Mutating a nanobody against a DUF721 protein

The target is a DUF721 domain-containing protein from an Acidobacteriota bacterium, possibly just one domain of it.

Target sequence: MKSVGSVLSQFLDRIASDEEIALIFLSELWPQIVGKDLASKSRPLALRDKRLLLTVPSEIWAKELTQLREMLVHAVNKHWDLSLIEKIDFEVRT

Starting nanobody: QVQLVESGGGLVQPGRSLRLSCAASGYGSSFDVVAWYRQAPGKQRELVASILGSGTTYYADSVKGRFTISRDNGKNTVYLQMNSLKPEDTAVYYCNVFPNLYWGQGTQVTVSS

Here is the predicted structure of the unmutated complex.
Amino acid sequence: MKSVGSVLSQFLDRIASDEEIALIFLSELWPQIVGKDLASKSRPLALRDKRLLLTVPSEIWAKELTQLREMLVHAVNKHWDLSLIEKIDFEVRT
Amino acid sequence: QVQLVESGGGLVQPGRSLRLSCAASGYGSSFDVVAWYRQAPGKQRELVASILGSGTTYYADSVKGRFTISRDNGKNTVYLQMNSLKPEDTAVYYCNVFPNLYWGQGTQVTVSS
Repeated sequence: MKSVGSVLSQFLDRIASDEEIALIFLSELWPQIVGKDLASKSRPLALRDKRLLLTVPSEIWAKELTQLREMLVHAVNKHWDLSLIEKIDFEVRT
Repeated sequence: QVQLVESGGGLVQPGRSLRLSCAASGYGSSFDVVAWYRQAPGKQRELVASILGSGTTYYADSVKGRFTISRDNGKNTVYLQMNSLKPEDTAVYYCNVFPNLYWGQGTQVTVSS
């Protein structure tokens, strides 16, 4: 039987090594990572080469969140205790 | 629309502390993501500290370990506790709620002998 620690370690290894899986969990847990209000206006769209693409509702949002880019990277990586992303880009939708 | 009022600034000697307050009011507004900025004369406005709705905090390297951002439970108020103040911390301090485009008057902090 596997311990809880061994199962958790294998789970984190999958997230660290598979960006499609990481994106799924980032999307599902987005409100817990950034808070419900920011999560209601933004959504993880893609993750490639540690670059996270977020949708935002307007250019004003993109401009303002660019000033917080380092904070958002910190929040994502802290949530997993991993270096999951290094950069965030924004795409305006609707 | 959120209306933001900063307070708590003043003139203090190096090594002393100040606590800034950011009070938000606004009909139906969310107070989820809050950031403190500062602007010294002749310089660009810079991010000092921020707090997400999740409670995660972030600090600029120049203030890490000295400043603490916190949120008052049940009120639309965010604080910036500034300890071990240095002359380099002299600036007008502003709070902002994203994506609020309106800035308040700010509160002046002056650290001088």

The site is almost entirely helical, spanning target residues Q32 to K41 and I60 to H79. It mixes hydrophobic side chains, such as V34, L38, W61, L68 and M71, with charged ones, such as D37, K41, E64 and E70. Numbering runs sequentially along each chain, without an antibody scheme.

Every structure here, and every verdict on whether binding rises, falls or holds, is computed rather than measured. Each variant is made from, and compared with, the best design so far, called the baseline. All mutations are in the binder.

Variant 1. Q: Binder S54, in CDR2, hydrogen-bonds to the backbone of target I33 and rests on V34, while binder N96, in CDR3, grazes target E64. Does S54F/N96G help or hurt? A: It hurts predicted binding badly, and no reliable pose emerges. Phenylalanine cannot make serine's side-chain hydrogen bond, and glycine may loosen CDR3, but either mutation could be responsible.

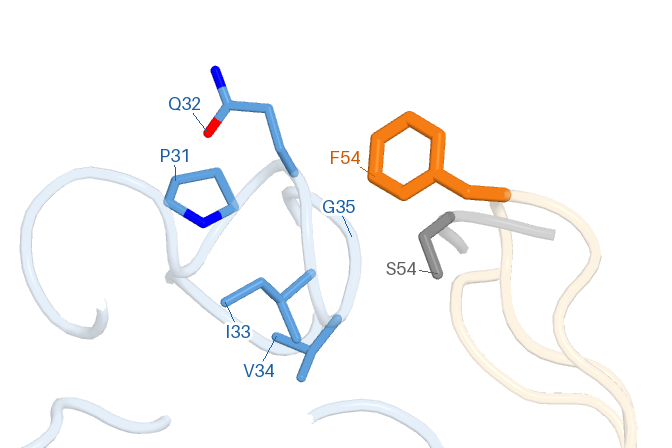
S54F near target Q32, I33 and V34, with the old side chain gray, the new one orange and target residues blue. Dashes in these pictures mark polar contacts in a single prediction; some don't hold up in repeat predictions, and the text doesn't count them.

Variant 2. Q: Binder L52, in CDR2, lies against target V34 and M71. What would you expect from L52F? A: Expect much weaker binding. The model cannot place the binder with confidence. Both side chains are hydrophobic, so the likely difficulty is that a rigid ring suits this spot less well than branched leucine.

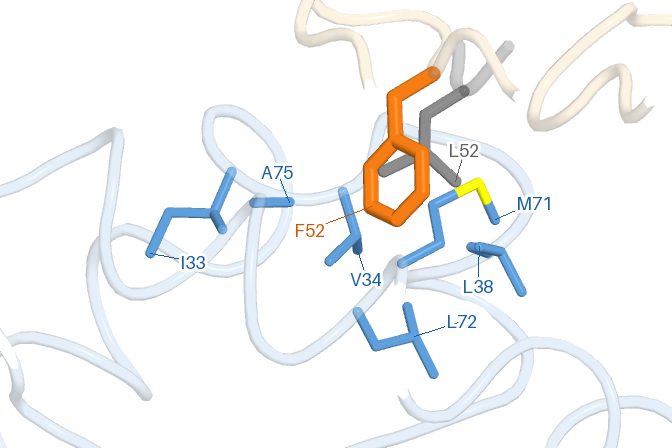
L52F among target V34, L38, M71 and A75.

Variant 3. Q: In CDR2, binder T56 sits on target A75, and binder T57 only brushes target H74. Does T56I/T57I make the association less stable? A: No, it is predicted to become more stable. I56 reaches target K78 as well as A75, and the backbone of I57 hydrogen-bonds to H74. In CDR3, binder F98 trades target E64 and L68 for D37 and K41. Isoleucine plausibly covers this helix face better than threonine, though neither mutation is tested alone. This variant becomes the baseline.

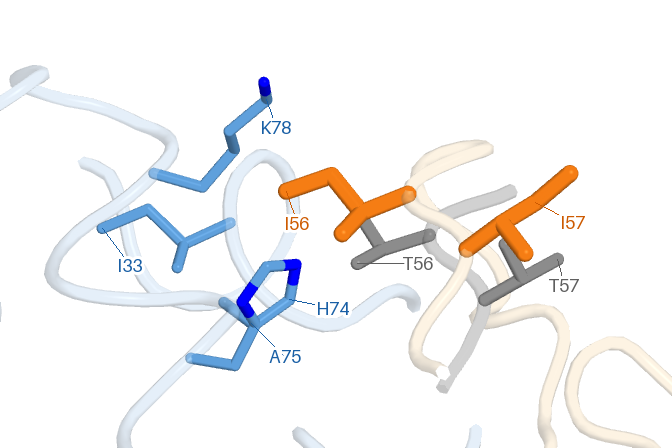
T56I/T57I beside target H74, A75 and K78.

Variant 4. Q: Binder N100, in CDR3, makes only glancing contact with target W61 and E64. If the binder carried N100Q, would binding get stronger? A: No, it is predicted to weaken instead. Q100 finds no lasting partner. Binder F98 leaves target D37 and K41 for L68, and binder L101 loses target I60. Asparagine may therefore help shape the loop that positions these neighbors.

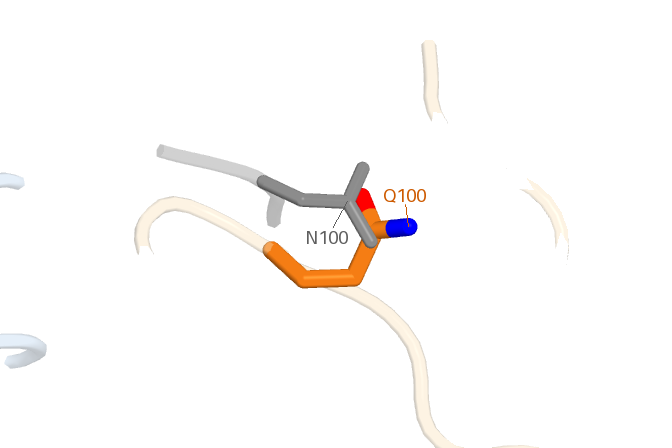
N100Q, with no target residue near enough to be drawn.

Variant 5. Q: In the current baseline, binder L52 nestles among target V34, L38 and M71. Does L52W help or hurt? A: It hurts severely in the prediction, leaving no trustworthy pose. Tryptophan is larger still than phenylalanine, and this patch probably cannot accommodate it without disturbing the surrounding interface.

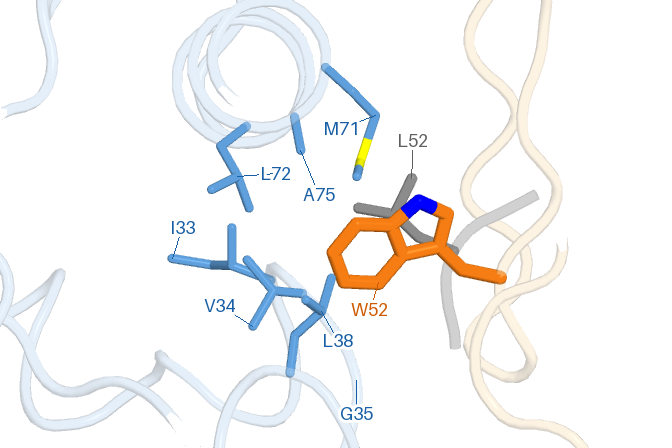
L52W laid onto the earlier design's pose, near target V34, L38 and M71.

Variant 6. Q: Binder F31, in CDR1, is just within reach of target D37. What would you expect from F31S? A: Expect weaker binding, likely. S31 settles against D37 and binder S29 gains a hydrogen bond to it, but binder D32 and F98 stop packing there. The ring may support the shape of CDR1, since its slight target contact hardly explains the loss.

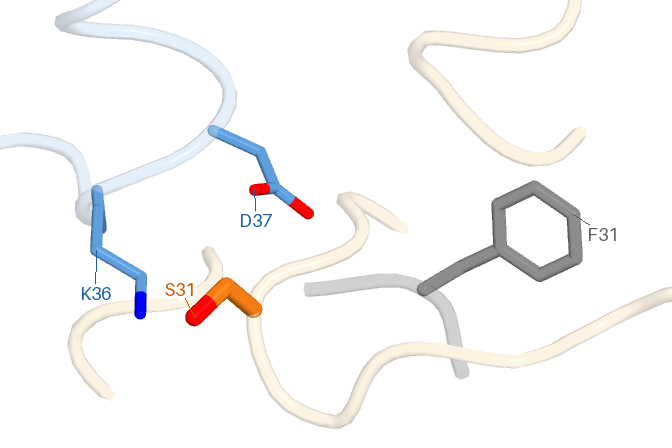
F31S near target K36 and D37, with the old binder laid onto the new pose.

Variant 7. Q: Binder D32, in CDR1, forms a salt bridge with target K36 and hydrogen-bonds to the K36 and D37 backbone, despite sharing D37's charge. Binder F98 contacts target D37, L38, K41, W61 and L65. Does D32S/F98E make the association less stable? A: Yes, predicted stability falls. S32 merely leans on D37, E98 holds no steady contact, and binder L101 loses target W61 and E64. Removing the salt bridge and putting a charge near a largely hydrophobic patch could each contribute.

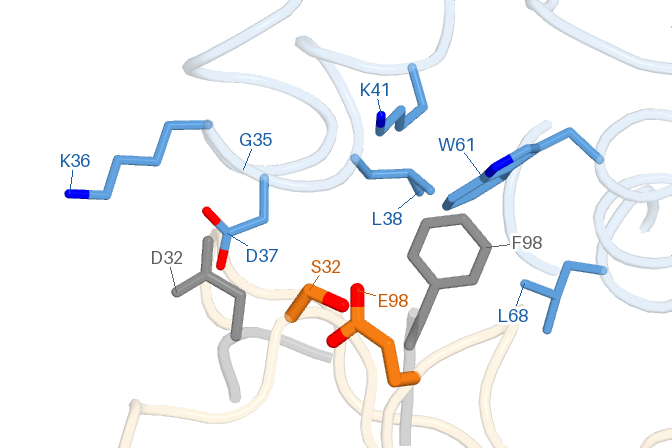
D32S/F98E with target K36, D37, L38, K41 and W61.

Variant 8. Q: Binder L52 touches target V34, L38 and M71, and binder I56 covers target A75 and K78. Would L52D/I56F make binding stronger? A: No, modelled binding is far weaker, and the pose shifts. D52 keeps only M71, F56 lies on M71 and H74, and binder F31 moves onto target L38, M71 and L72. A carboxylate is probably costly among hydrophobic residues, although the ring at 56 may share the blame.

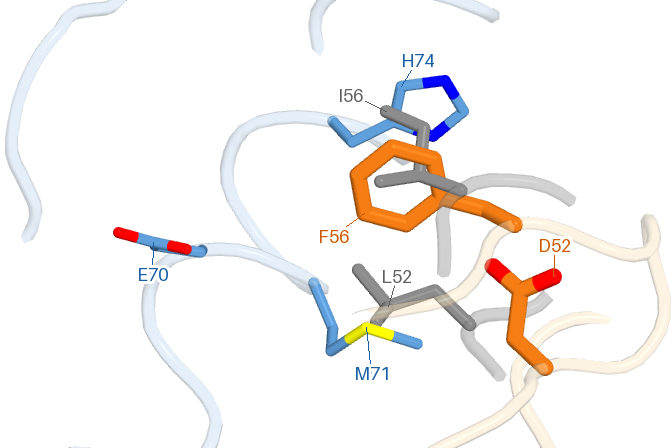
L52D/I56F near target E70, M71 and H74, with the old binder laid onto the new pose.

Variant 9. Q: Binder F98 sits among target D37, L38, K41, W61 and L65. Does F98W help or hurt? A: It hurts, by prediction. W98 keeps those partners and adds L68, but binder L52 loses target V34, and the backbone of binder D32 loses its hydrogen bond to D37. The larger ring seems to gain local contact at the expense of the other loops.

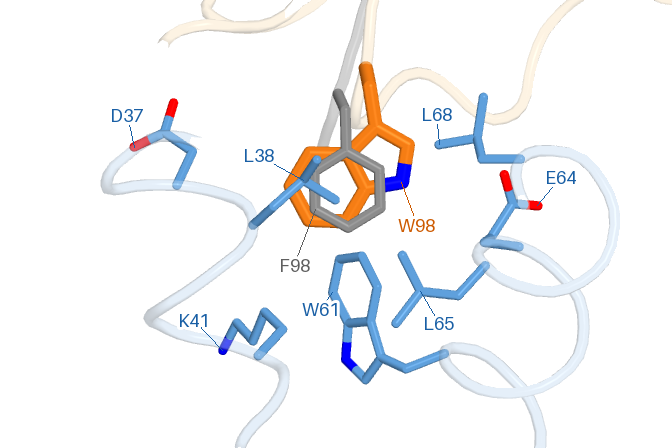
F98W among target D37, L38, K41, W61, L65 and L68.

Variant 10. Q: Binder F98 again has target L38, W61 and L65 as its hydrophobic partners, alongside D37 and K41. What would you expect from F98H? A: Expect binding to weaken. H98 gives up these contacts to hydrogen-bond with target E64 and lie against E64 and L68. That bond apparently does not repay the packing lost with a smaller, more polar ring.

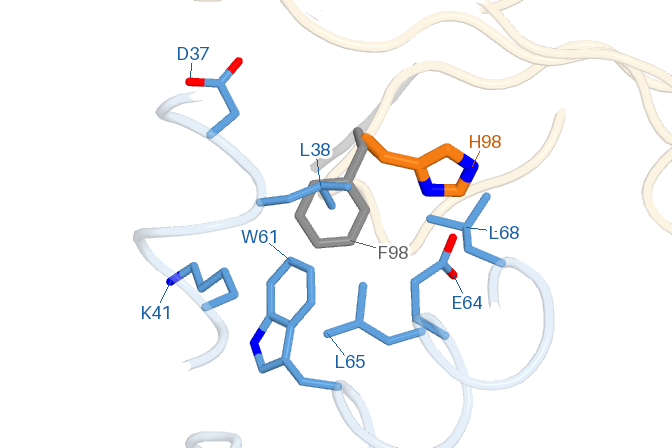
F98H with target L38, W61, E64, L65 and L68.

Variant 11. Q: Binder L52 contacts target V34, L38 and M71, while binder S54 hydrogen-bonds to the backbone of target I33. Does L52F/S54N make the association less stable? A: Yes, it is computed to be less stable. This time F52 does find a place, keeping leucine's partners and adding target A75. However, binder I56 loses A75, and N54 only skims target Q32 and I33. The ring may displace its CDR2 neighbors, though this pair alone cannot show which mutation is costly.

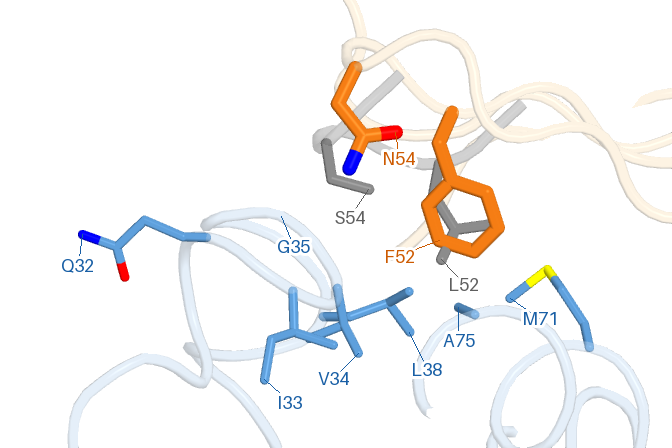
L52F/S54N near target Q32, I33, V34, M71 and A75.

Variant 12. Q: The side chain of binder S54 bonds to the backbone of target I33. If the binder carried S54N alone, would binding get stronger? A: Yes, it is predicted to get stronger. N54 hydrogen-bonds to the backbone of both Q32 and I33, and binder F98 adds target L68. The longer amide probably reaches backbone groups that serine cannot. This also points to L52F as the liability in variant 11. S54N joins the baseline.

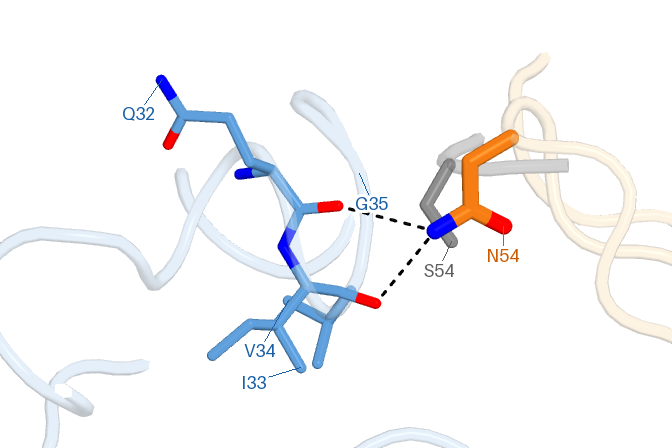
S54N beside target Q32, I33, V34 and G35.

Variant 13. Q: Binder Y58, in CDR2, hydrogen-bonds to target E70 and lies across E70, M71 and H74. Does Y58I help or hurt? A: It hurts predicted binding greatly, and no dependable pose remains. Isoleucine lacks both the hydroxyl and the broad ring, so tyrosine's combination of polar bonding and flat packing probably anchors this side of the interface.

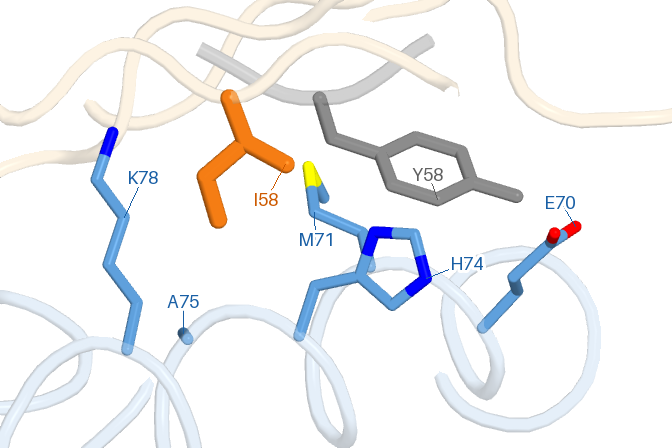
Y58I facing target E70, M71 and H74.

Variant 14. Q: Binder N54 bonds to the backbone of target Q32 and I33, and binder P99, in CDR3, rests on target D37 and W61. What would you expect from N54S/P99G? A: Weaker binding is the expectation. S54 keeps only the I33 bond. The G99 backbone hydrogen-bonds to target E64, but binder L101 loses I60, W61 and E64. Undoing S54N probably accounts for some of the loss, and glycine's flexibility may add to it.

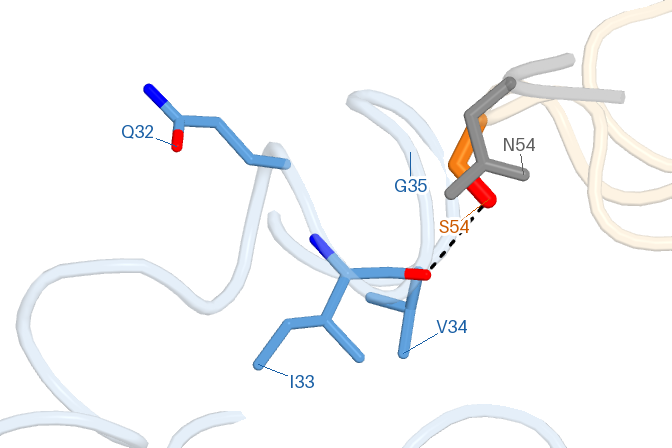
N54S beside target Q32, I33, V34 and G35.

Variant 15. Q: Binder L101, in CDR3, lies on target I60, W61 and E64. Does L101R make the association less stable? A: Yes, the modelled association is less stable. R101 touches the same residues, so the contacts do not explain the drop. No salt bridge to E64 appears, and leucine may simply suit the hydrophobic I60 and W61 better.

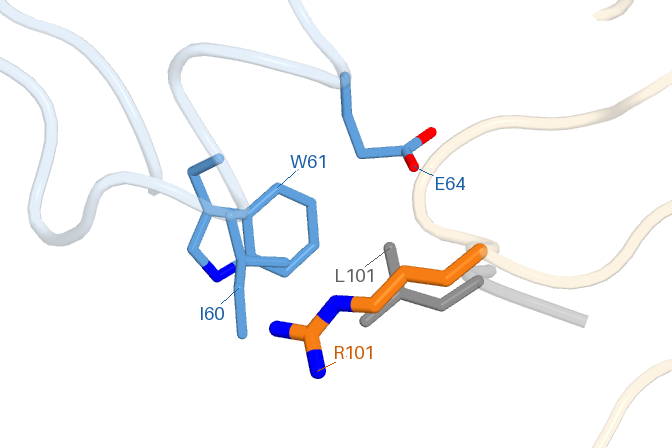
L101R against target I60, W61 and E64.

Variant 16. Q: Binder V33, in CDR1, touches target L38. Would V33F make binding stronger? A: Yes, predicted binding strengthens. F33 spans target L38, L68 and M71, while binder L52 gives up M71. Binder S29 and S30 also gain hydrogen bonds to target D37. The ring likely fills hydrophobic space that valine is too short to reach. V33F joins the baseline.

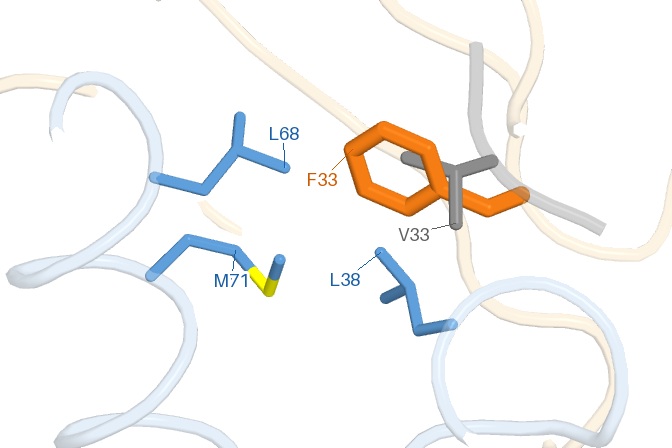
V33F among target L38, L68 and M71.

Variant 17. Q: Binder P99 now contacts target D37, K41 and W61. Does P99H help or hurt? A: It is predicted to hurt. H99 keeps only W61, and binder S29 and S30 lose their hydrogen bonds to D37, although binder L52 regains target M71. Proline's compact, rigid ring may hold CDR3 in a shape that also lets CDR1 settle.

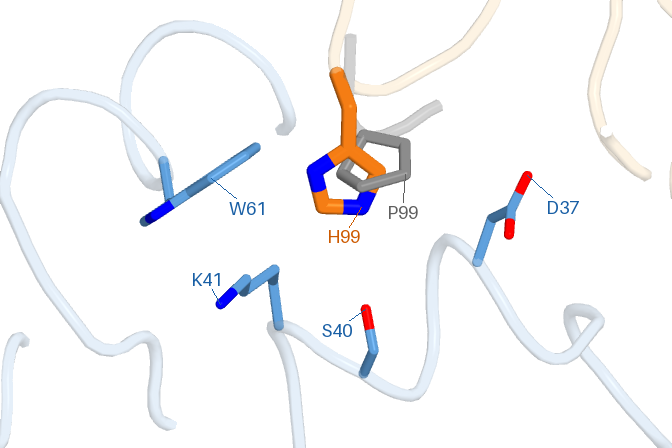
P99H near target D37, K41 and W61.

The best design overall is variant 16, which carries V33F/S54N/T56I/T57I. It has a confidently modelled interface and is predicted to bind far better than the starting nanobody.

Final sequence: QVQLVESGGGLVQPGRSLRLSCAASGYGSSFDFVAWYRQAPGKQRELVASILGNGIIYYADSVKGRFTISRDNGKNTVYLQMNSLKPEDTAVYYCNVFPNLYWGQGTQVTVSS

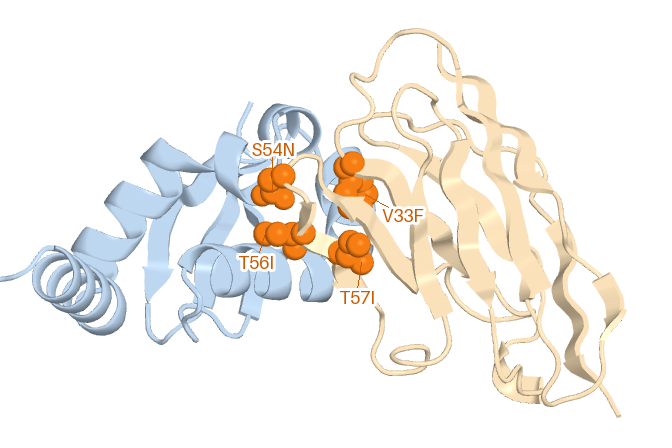
The final complex, with the target pale blue, the binder pale orange and side chains that differ from the start as orange spheres.

For this target, the predictions favor hydrophobic side chains of well-matched size at the center of the interface. Binder F33 covers target L38, L68 and M71, and F98 meets L38, W61, L65 and L68. Leucine suits position 52, against target V34, and position 101, against I60 and W61, with proline preferred at 99. The isoleucine pair at 56 and 57 suits the helix bearing target H74, A75 and K78. Binder framework residues Y37, R45 and L47 also meet the target around Q67, L68 and M71, but are untested.

Around that center, the predictions favor well-placed hydrogen bonds: binder N54 to the target's Q32 and I33 backbone, Y58 to target E70, and CDR1 residues 29 to 32 to the K36 and D37 region.

They disfavor aromatic rings at binder position 52, a larger or more polar ring at 98, arginine at 101 and the loss of tyrosine at 58. Acidic residues at 52 and 98 also look unpromising, though each is tried only alongside another mutation. Binder F31 and N100 are best kept despite their slight target contact, probably because they shape their loops.